# Reading an antibody interface on a TfoX N-terminal domain-containing protein

Target, a TfoX N-terminal domain-containing protein: MKYNETLALRVAERLMHIPDVEEKEMFSGLVFMVNGKMCIGVSKESMMVRLDPNILENLSDKDGWQQMVMGDRPMKGYISVLEDVLVRNDELDFWVNLALSFNPLAKASKRNNRKAANL

Starting antibody Fv: VH: QVQLVQSGAEVKKPGASVKVSCKASGYTSTSYNMHWVRQAPGQGLEWMGYIDTEDGDTKYHQNFKDRVTMTRDTSISTAYMELSRLRSDDTAVYYCARGRFKSLKIIIILYWGQGTTVTVSS VL: DIVMSQSPSSLSASVGDRVTITCKSSQSLLYSKYKINLLAWYQQKPGKSPKLLIYWASRRFSGVPDRFSGSGSGTDFTLTISSLQPEDFATYYCQQSYSGYTFGQGTKLEIK

Backbone model:
């Protein structure tokens, strides 16, 4: 499989109460769109989290995450969390809640109809 | 927020057909399964089938396979269920219902329309 | 088709009572890949659409009071209401989603 299905199920359950959630399969994983906006992605070994880039300074002491990049450029507001950290439910809850707290502020990216999200 | 609004009540004669509509609103997703479930007076819930609103693929329960057609119009976020060759025992309330977790193949029916009463009588 | 059998078909109870409704399936509903049971419980009041109470046999849906609980695995499942409230008098359905989406015949819960 191109993503960790057990992790994806654990994420899906935490989003169950939200009315507008869509799952989109991509080449690199499964993406949860919340309120029409990318929120969380699950790959084979990690989870992508969309968050407020200004809070990253508060996370400097926290292990198991890294800034995502597209080529040479940082994907601002997108970080990757290693699966190993997410074995604990309280760690998964932390990252999911962080993504959900940002989601109302997130902006939908412009689309060219063929563009897919990278995980 | 999520709303499934169905077309109004229908009275039909045996042998006719009925087409019930279900308009979805309150979310931006365009990819989901729409289920149809009916309930005869004083009876339980009977699953009829679903349509994948993204590609139009259908799955029908064996009891309805020969008489039911499910379609959708993505431009107006509306699903349809047509039941042909109606009989008096097709008198029921017909519900549309939206599933969840399509990609994980563990679908939970979560959001229901208000129901459409179809009465089949001579 | 997976056949779903509920018991009892109806029962009378008083406010404050503990009520147990059972559901049996003709085949195991345990989806071994995720180790979850593909069984849900719905509540339906007269003239209203069904409402989801319990998913995956034991998970309470958001907003459902904690007096509702689900248990069981494989072919045998139970819905328990620990202390009946006036608003709990309704018909309850189990529903499998392992193969198709068939419902039990329902259990009507009436005030005594």
């Amino acid at each position: 499989m191109k993503y960790n299905e057990t992790l994806a199920l654990r994420v899906a359950e935490r989003l169950m109460h939200i009315p507008d959630v869509e799952e989109k399969e991509m080449f690199s994983g499964l993406v949860f769109m919340v309120n029409g906006k990318m929120c969380i992605g699950v790959s084979k070994e990690s989870m992508m989290v969309r968050l407020d880039p200004n809070i990253l300074e508060n996370l400097s002491d926290k292990d198991g995450w890294q800034q995502m990049v597209m080529g040479d450029r940082p994907m601002k507001g997108y970080i990757s969390v290693l699966e190993d950290v997410l074995v604990r439910n309280d760690e998964l809850d932390f990252w999911v809640n962080l993504a959900l707290s940002f989601n109302p502020l997130a902006k939908a990216s412009k689309r060219n109809n063929r563009k897919a999200a990278n995980l | 927020q999520v709303q499934l609004v169905q077309s109004g009540a229908e009275v039909k004669k045996p042998g006719a057909s009925v087409k019930v509509s279900c308009k979805a609103s309150g979310y931006t997703s365009t990819s989901y399964n729409m289920h149809w479930v009916r309930q005869a007076p004083g009876q339980g819930l009977e699953w009829m089938g679903y349509i994948d609103t993204e590609d139009g693929d259908t799955k029908y329960h064996q009891n309805f396979k020969d008489r039911v057609t499910m379609t959708r119009d993505t431009s107006i976020s509306t699903a349809y269920m047509e039941l042909s060759r109606l009989r008096s025992d097709d008198t029921a309330v017909y519900y549309c219902a939206r599933g969840r977790f399509k990609s994980l193949k563990i679908i939970i029916i979560l959001y229901w329309g208000q129901g459409t009463t179809v009465t089949v009588s001579s | 088709d997976i056949v779903m059998s509920q018991s009892p078909s109806s029962l009378s109870a008083s406010v404050g009572d503990r009520v147990t409704i059972t559901c049996k399936s003709s085949q195991s509903l345990l989806y071994s890949k995720y180790k979850i049971n593909l069984l849900a419980w719905y509540q339906q009041k007269p003239g209203k659409s069904p409402k989801l109470l319990i998913y995956w046999a034991s998970r309470r849906f958001s907003g459902v009071p904690d007096r509702f609980s689900g248990s069981g695995s494989g072919t045998d499942f139970t819905l328990t209401i620990s202390s009946l409230q006036p608003e709990d008098f309704a018909t309850y359905y189990c529903q499998q989603s392992y193969s198709g989406y068939t419902f039990g015949q329902g259990t009507k819960l009436e005030i005594k």

The site has a helical face, where target Ala8, Leu9, Ala12 and Met16 lie alongside the acidic Glu5 and Glu13. A loop through Pro19 and Asp20 then leads into a strand carrying Val21, Glu22 and Glu23.

Antibody residues are marked HC (heavy chain) or LC (light chain) and numbered sequentially along each chain; unmarked residues belong to the target. Every structure and effect on binding here is computed, not measured. Each design is built on the reference, the best so far, initially the starting Fv.

## Design 1: HC Phe101Tyr/Ile108Gln

In CDR-H3, HC Phe101 rests against Ala12, Met16 and Glu23, and HC Ile108 against Met16. What happens when both become more polar?

Prediction: The modelled interaction is about as strong, so the reference stays. The tyrosine hydrogen-bonds to the Ala12 backbone and reaches Val21 and Phe32, but both positions lose Met16. Gains and losses may cancel.

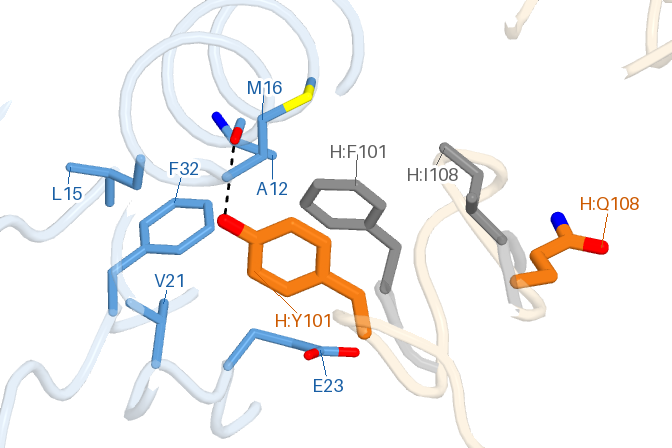
HC Phe101Tyr/Ile108Gln near Ala12, Met16, Glu23 and Phe32, with old side chains gray, new ones orange and target residues blue. Only one of the repeated predictions is pictured each time, with dashes for its possible hydrogen bonds; only those that persist from model to model count as bonds in the text.

## Design 2: HC Arg100Lys

HC Arg100 in CDR-H3 hydrogen-bonds to the backbone of Leu15, Met16 and Ile18 and touches Val21. How does lysine compare?

Prediction: It draws level and is not kept. Lysine retains the bonds to Met16 and Ile18, while the pose shifts and other HC residues bond to Val21, Glu22 and Glu23, perhaps compensating for lost contacts.

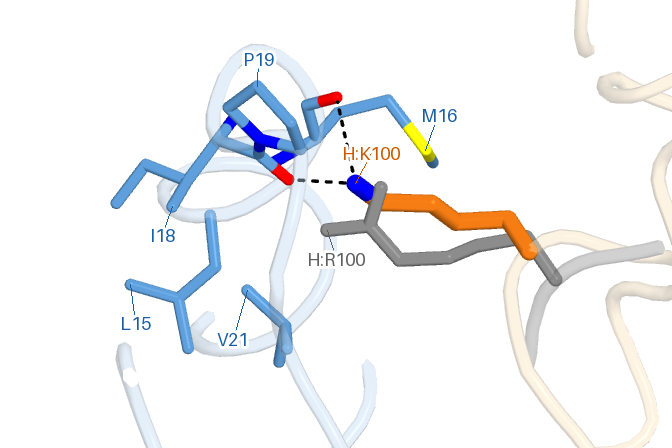
HC Arg100Lys beside Leu15, Met16 and Ile18.

## Design 3: HC Ser31His/LC Arg59Tyr

HC Ser31 in CDR-H1 has no lasting target contact, while LC Arg59 in CDR-L2 forms a salt bridge with Glu13. What do rings at both positions bring?

Prediction: This design comes out far behind in the prediction. The antibody cannot be placed reliably, so its contacts are unknown. Removing the charge opposite Glu13 is a plausible cause, but the histidine could also be responsible.

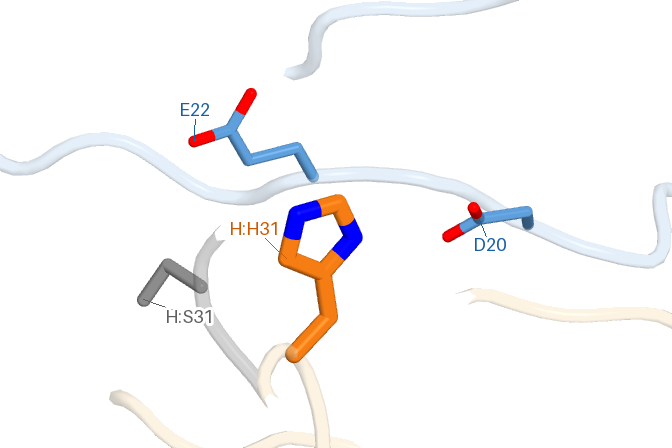
HC Ser31His near Asp20 and Glu22.

## Design 4: HC Ser29Asn

HC Ser29 in CDR-H1 lies against Glu22. Does an amide in place of its hydroxyl matter?

Prediction: The calculation shows no real preference, and serine stays. Asparagine meets Glu22 without adding a hydrogen bond to it, apparently doing the same job.

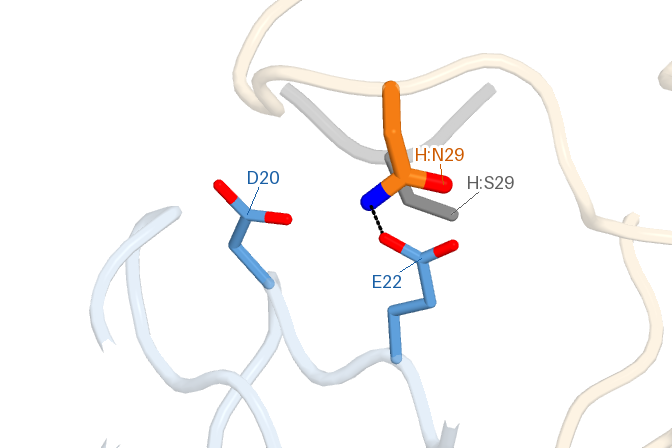
HC Ser29Asn beside Asp20 and Glu22.

## Design 5: HC Ser29Lys

What if the same serine, next to Glu22, becomes a long, positively charged lysine?

Prediction: Expected binding is again little changed, and the reference holds. Lysine only grazes Glu22 and forms no salt bridge, which may be why its charge earns nothing.

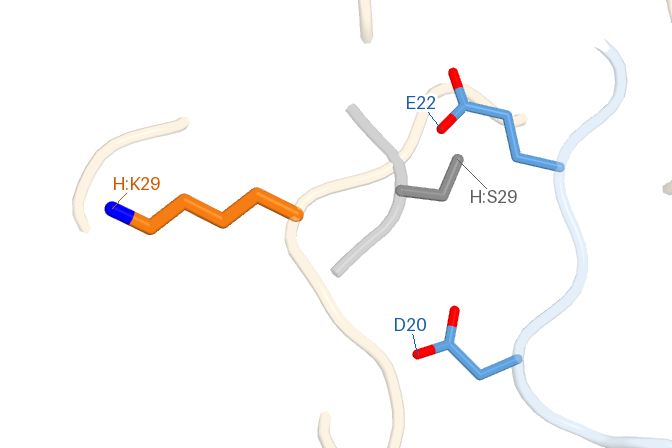
HC Ser29Lys with Asp20 and Glu22.

## Design 6: HC Ser103Ala

HC Ser103 in CDR-H3 touches Glu23 and Glu25, and its backbone hydrogen-bonds to Glu23. What follows from removing its hydroxyl?

Prediction: The replacement is predicted to boost binding, and this design becomes the reference. Alanine still touches Glu23 but loses the backbone bond and Glu25. Elsewhere, HC Ser29 bonds to Glu22 and HC Leu110 meets Met16, so the benefit may come from the surrounding interface settling differently.

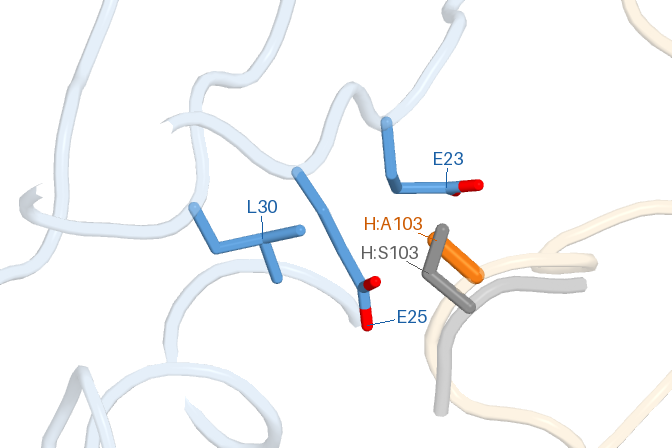
HC Ser103Ala near Glu23, Glu25 and Leu30.

## Design 7: HC Ile107His

HC Ile107 sits in CDR-H3 without consistently touching the target. Does histidine register there?

Prediction: The design ties in silico and is set aside. Histidine also stays clear of the target, though LC Tyr34 gains a bond to Glu5 and HC Leu110 leaves Met16.

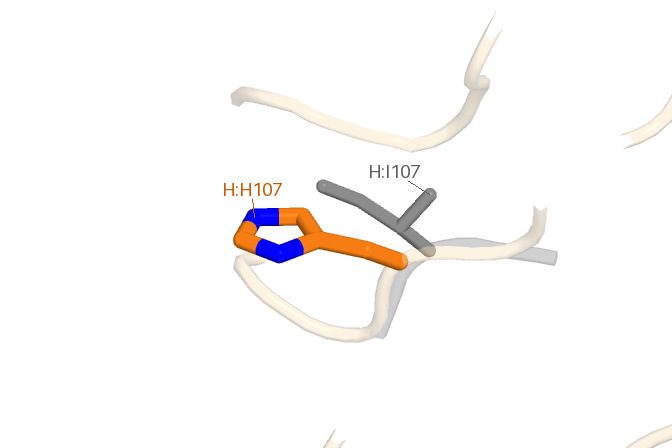
HC Ile107His, with no target residue near enough to draw.

## Design 8: HC Ile107His/LC Ser58Asp

Like HC Ile107, LC Ser58 in CDR-L2 lacks a steady target partner. What if the histidine comes with an aspartate there?

Prediction: The pair is neither favored nor disfavored by the calculation, and the reference stands. Neither new residue engages the target, so the added charge is probably too remote to matter.

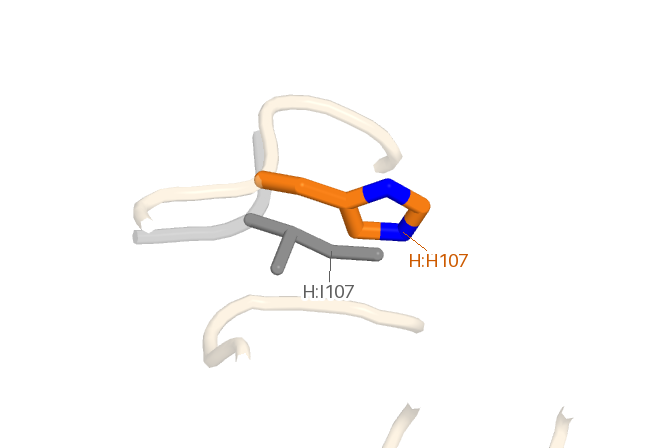
HC Ile107His in this paired design, with no target residue within drawing range.

## Design 9: LC Trp56Leu

LC Trp56 in CDR-L2 lies across Leu9 and Glu13. How does a smaller hydrophobic side chain fare?

Prediction: It underperforms in silico. Leucine loses Leu9 and merely brushes Glu13, and neighboring LC Tyr55 loses its packing against Glu13. The broad indole seems to cover a stretch of helix that leucine cannot span.

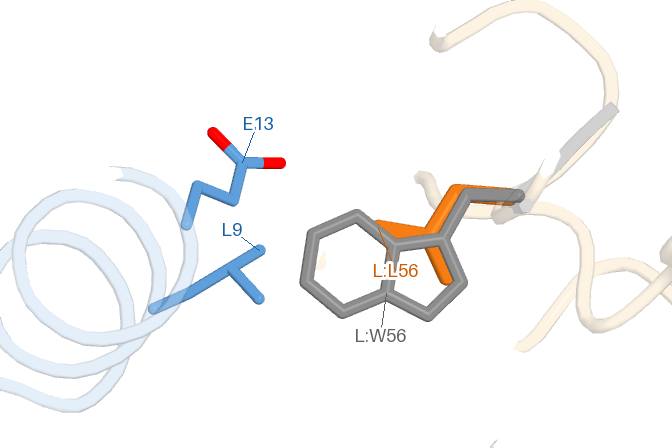
LC Trp56Leu beside Leu9 and Glu13.

## Design 10: LC Tyr34Arg

LC Tyr34 in CDR-L1 leans on Glu5 and Leu9. What does a positive charge do here?

Prediction: The modelled interaction gets weaker. Arginine keeps both contacts and adds a salt bridge to Glu5, so its own contacts do not explain the result. Packing lost elsewhere, at Asp20 and Glu13, may contribute.

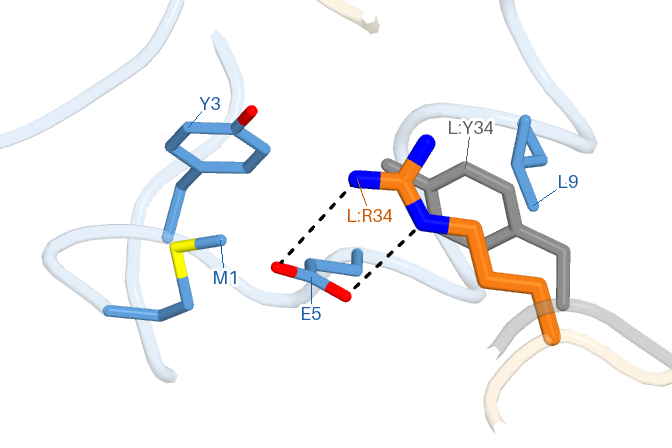
LC Tyr34Arg near Tyr3, Glu5 and Leu9.

## Design 11: HC Phe101Val

HC Phe101 contacts Ala12, Met16 and Glu23. What happens when its ring gives way to compact valine?

Prediction: Computed binding holds roughly steady, and phenylalanine is retained. Valine keeps only Met16, but HC Arg100 now packs against Met16 and the HC Ala103 backbone bonds to Glu23. The loop appears able to compensate.

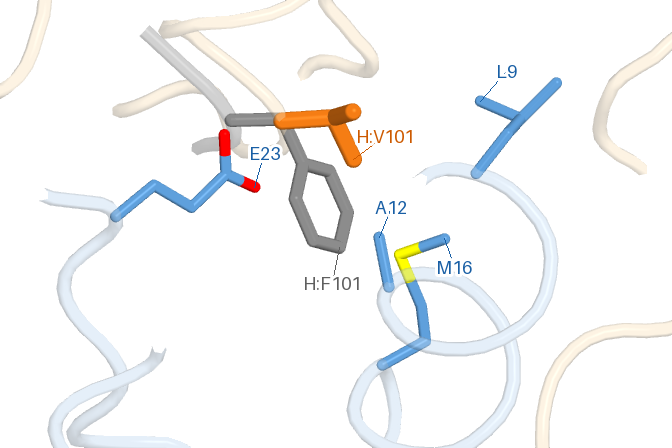
HC Phe101Val with Ala12, Met16 and Glu23.

## Design 12: HC Glu54Asp/Arg100Val

HC Glu54 in CDR-H2 makes no regular target contact. HC Arg100 currently bonds to the backbone of Leu15 and Ile18 and touches Val21. What comes of shortening both?

Prediction: The pair outperforms the reference in silico and takes its place. Aspartate stays off the target, and valine just skims Met16. However, HC Tyr32 now bonds to the Val21 backbone and HC Ala103 bonds through its backbone to Glu23, while HC Ser29 releases Glu22. Removing the bulky arginine may let these loops fit the strand better, though neither replacement is tested alone.

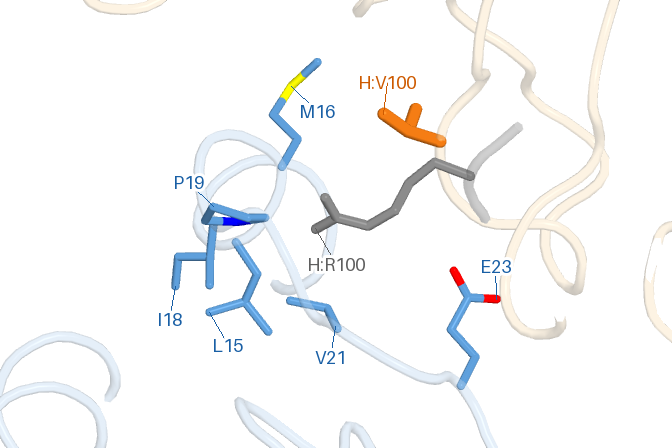
HC Arg100Val near Leu15, Met16, Ile18 and Val21.

## Design 13: HC Ala103Lys

HC Ala103 now touches Glu23 and Glu25, with a backbone bond to Glu23. How do these acids receive a lysine?

Prediction: The calculation barely separates the designs, so alanine stays. Lysine repeats the same contacts without a salt bridge, suggesting that its charged tip contributes little.

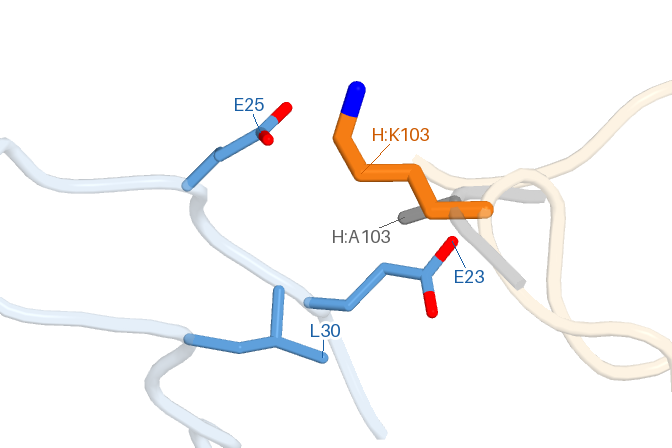
HC Ala103Lys beside Glu23, Glu25 and Leu30.

## Design 14: LC Tyr34Arg

In this reference, LC Tyr34 hydrogen-bonds to Glu5 as well as lying against it and Leu9. How does arginine fare in this setting?

Prediction: It is again predicted to diminish binding. Arginine keeps Leu9 but leaves Glu5 to bond with Thr6. Since it falls behind with or without a salt bridge, the tyrosine ring probably fits this surface better.

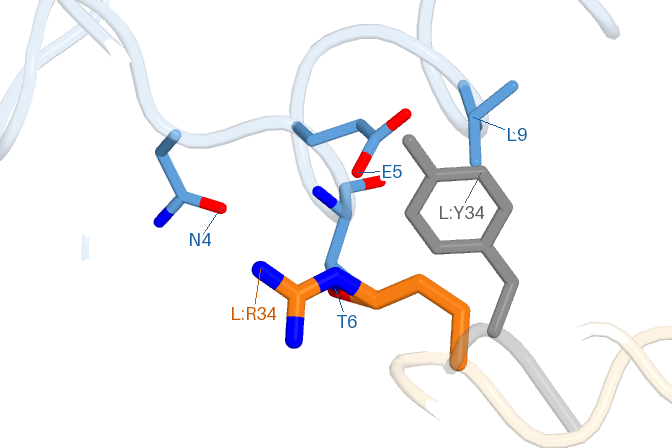
LC Tyr34Arg with Glu5, Thr6 and Leu9.

## Design 15: HC Ile107His

HC Ile107 still has no stable contact with the target. What does histidine do in the current reference?

Prediction: This time it is favored by the calculation and carried forward. Histidine itself still has no steady target partner, but the HC Ser29 backbone bonds to Asp20 and HC Ser31 bonds to Glu22. The effect looks indirect and, given the earlier ties, may depend on HC Glu54Asp/Arg100Val.

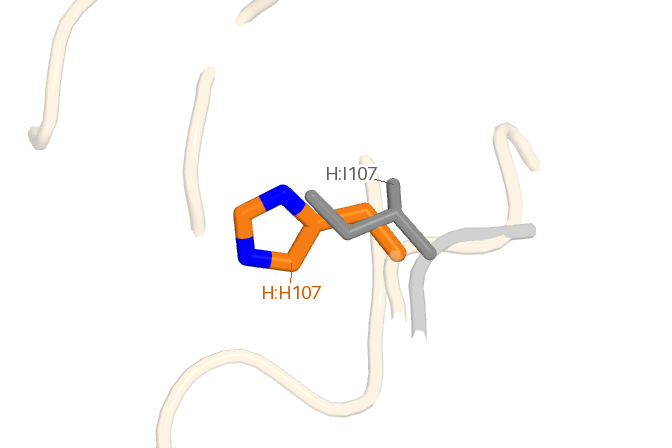
HC Ile107His, too far from target residues for any to be shown.

## Design 16: HC Gly26Tyr/LC Arg59Lys

HC Gly26 in CDR-H1 lightly touches Pro19, and LC Arg59 pairs with Glu13. What results from enlarging the first and swapping the basic group of the second?

Prediction: The pair is disfavored by the calculation. Lysine preserves the salt bridge, and tyrosine scarcely reaches Asp20. HC Ser29 takes over the Glu22 bond from HC Ser31, and HC Tyr32 loses its bonds to the Pro19 and Val21 backbone. Replacing glycine may distort CDR-H1, although the lysine could share the blame.

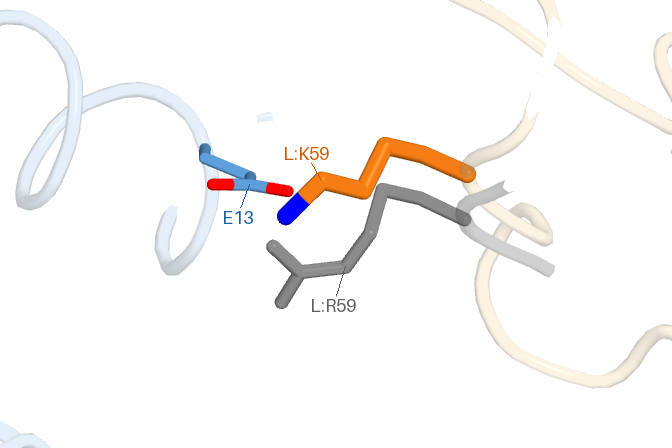
LC Arg59Lys opposite Glu13.

## The resulting design: HC Glu54Asp/Arg100Val/Ser103Ala/Ile107His

Design 15 is the best overall. It comes out far ahead of the starting Fv in the prediction, with a confidently modelled interface.

Its sequence: VH: QVQLVQSGAEVKKPGASVKVSCKASGYTSTSYNMHWVRQAPGQGLEWMGYIDTDDGDTKYHQNFKDRVTMTRDTSISTAYMELSRLRSDDTAVYYCARGVFKALKIHIILYWGQGTTVTVSS VL: DIVMSQSPSSLSASVGDRVTITCKSSQSLLYSKYKINLLAWYQQKPGKSPKLLIYWASRRFSGVPDRFSGSGSGTDFTLTISSLQPEDFATYYCQQSYSGYTFGQGTKLEIK

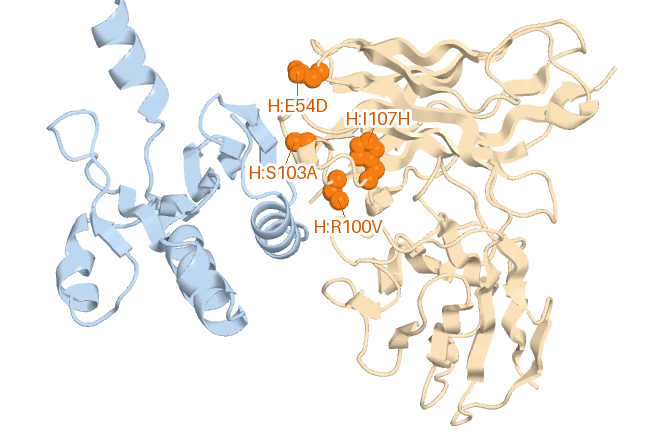
The whole final complex, with the target pale blue, the antibody pale orange and side chains that differ from the start as orange spheres.

## What does this target want from a binder?

Along the helix, the predictions favor aromatic side chains: LC Tyr34 over Glu5 and Leu9, and LC Trp56 over Leu9 and Glu13. LC Lys33 supplies a positive partner for Glu5, and LC Arg59 for Glu13. HC Leu104 covers Ala8 and Leu9, while HC Phe101, HC Ile108, LC Tyr55 and LC Phe61 surround Met16. HC position 101 also tolerates valine.

Along the loop and strand, the favored design relies on hydrogen bonds: HC Thr28 and HC Ser29 to Asp20, HC Ser31 to Glu22, HC Tyr32 and HC Arg98 to the target backbone, and the HC Ala103 backbone to Glu23. In CDR-H3, the predictions favor HC Ala103 over serine, HC Val100 together with CDR-H2's HC Asp54, and HC His107 once those are present.

They argue against leucine at LC position 56, arginine at LC position 34, and bulkier residues at HC position 26 or 31 combined with replacing LC Arg59. Although the site is acidic, no added positive charge tried here improves predicted binding.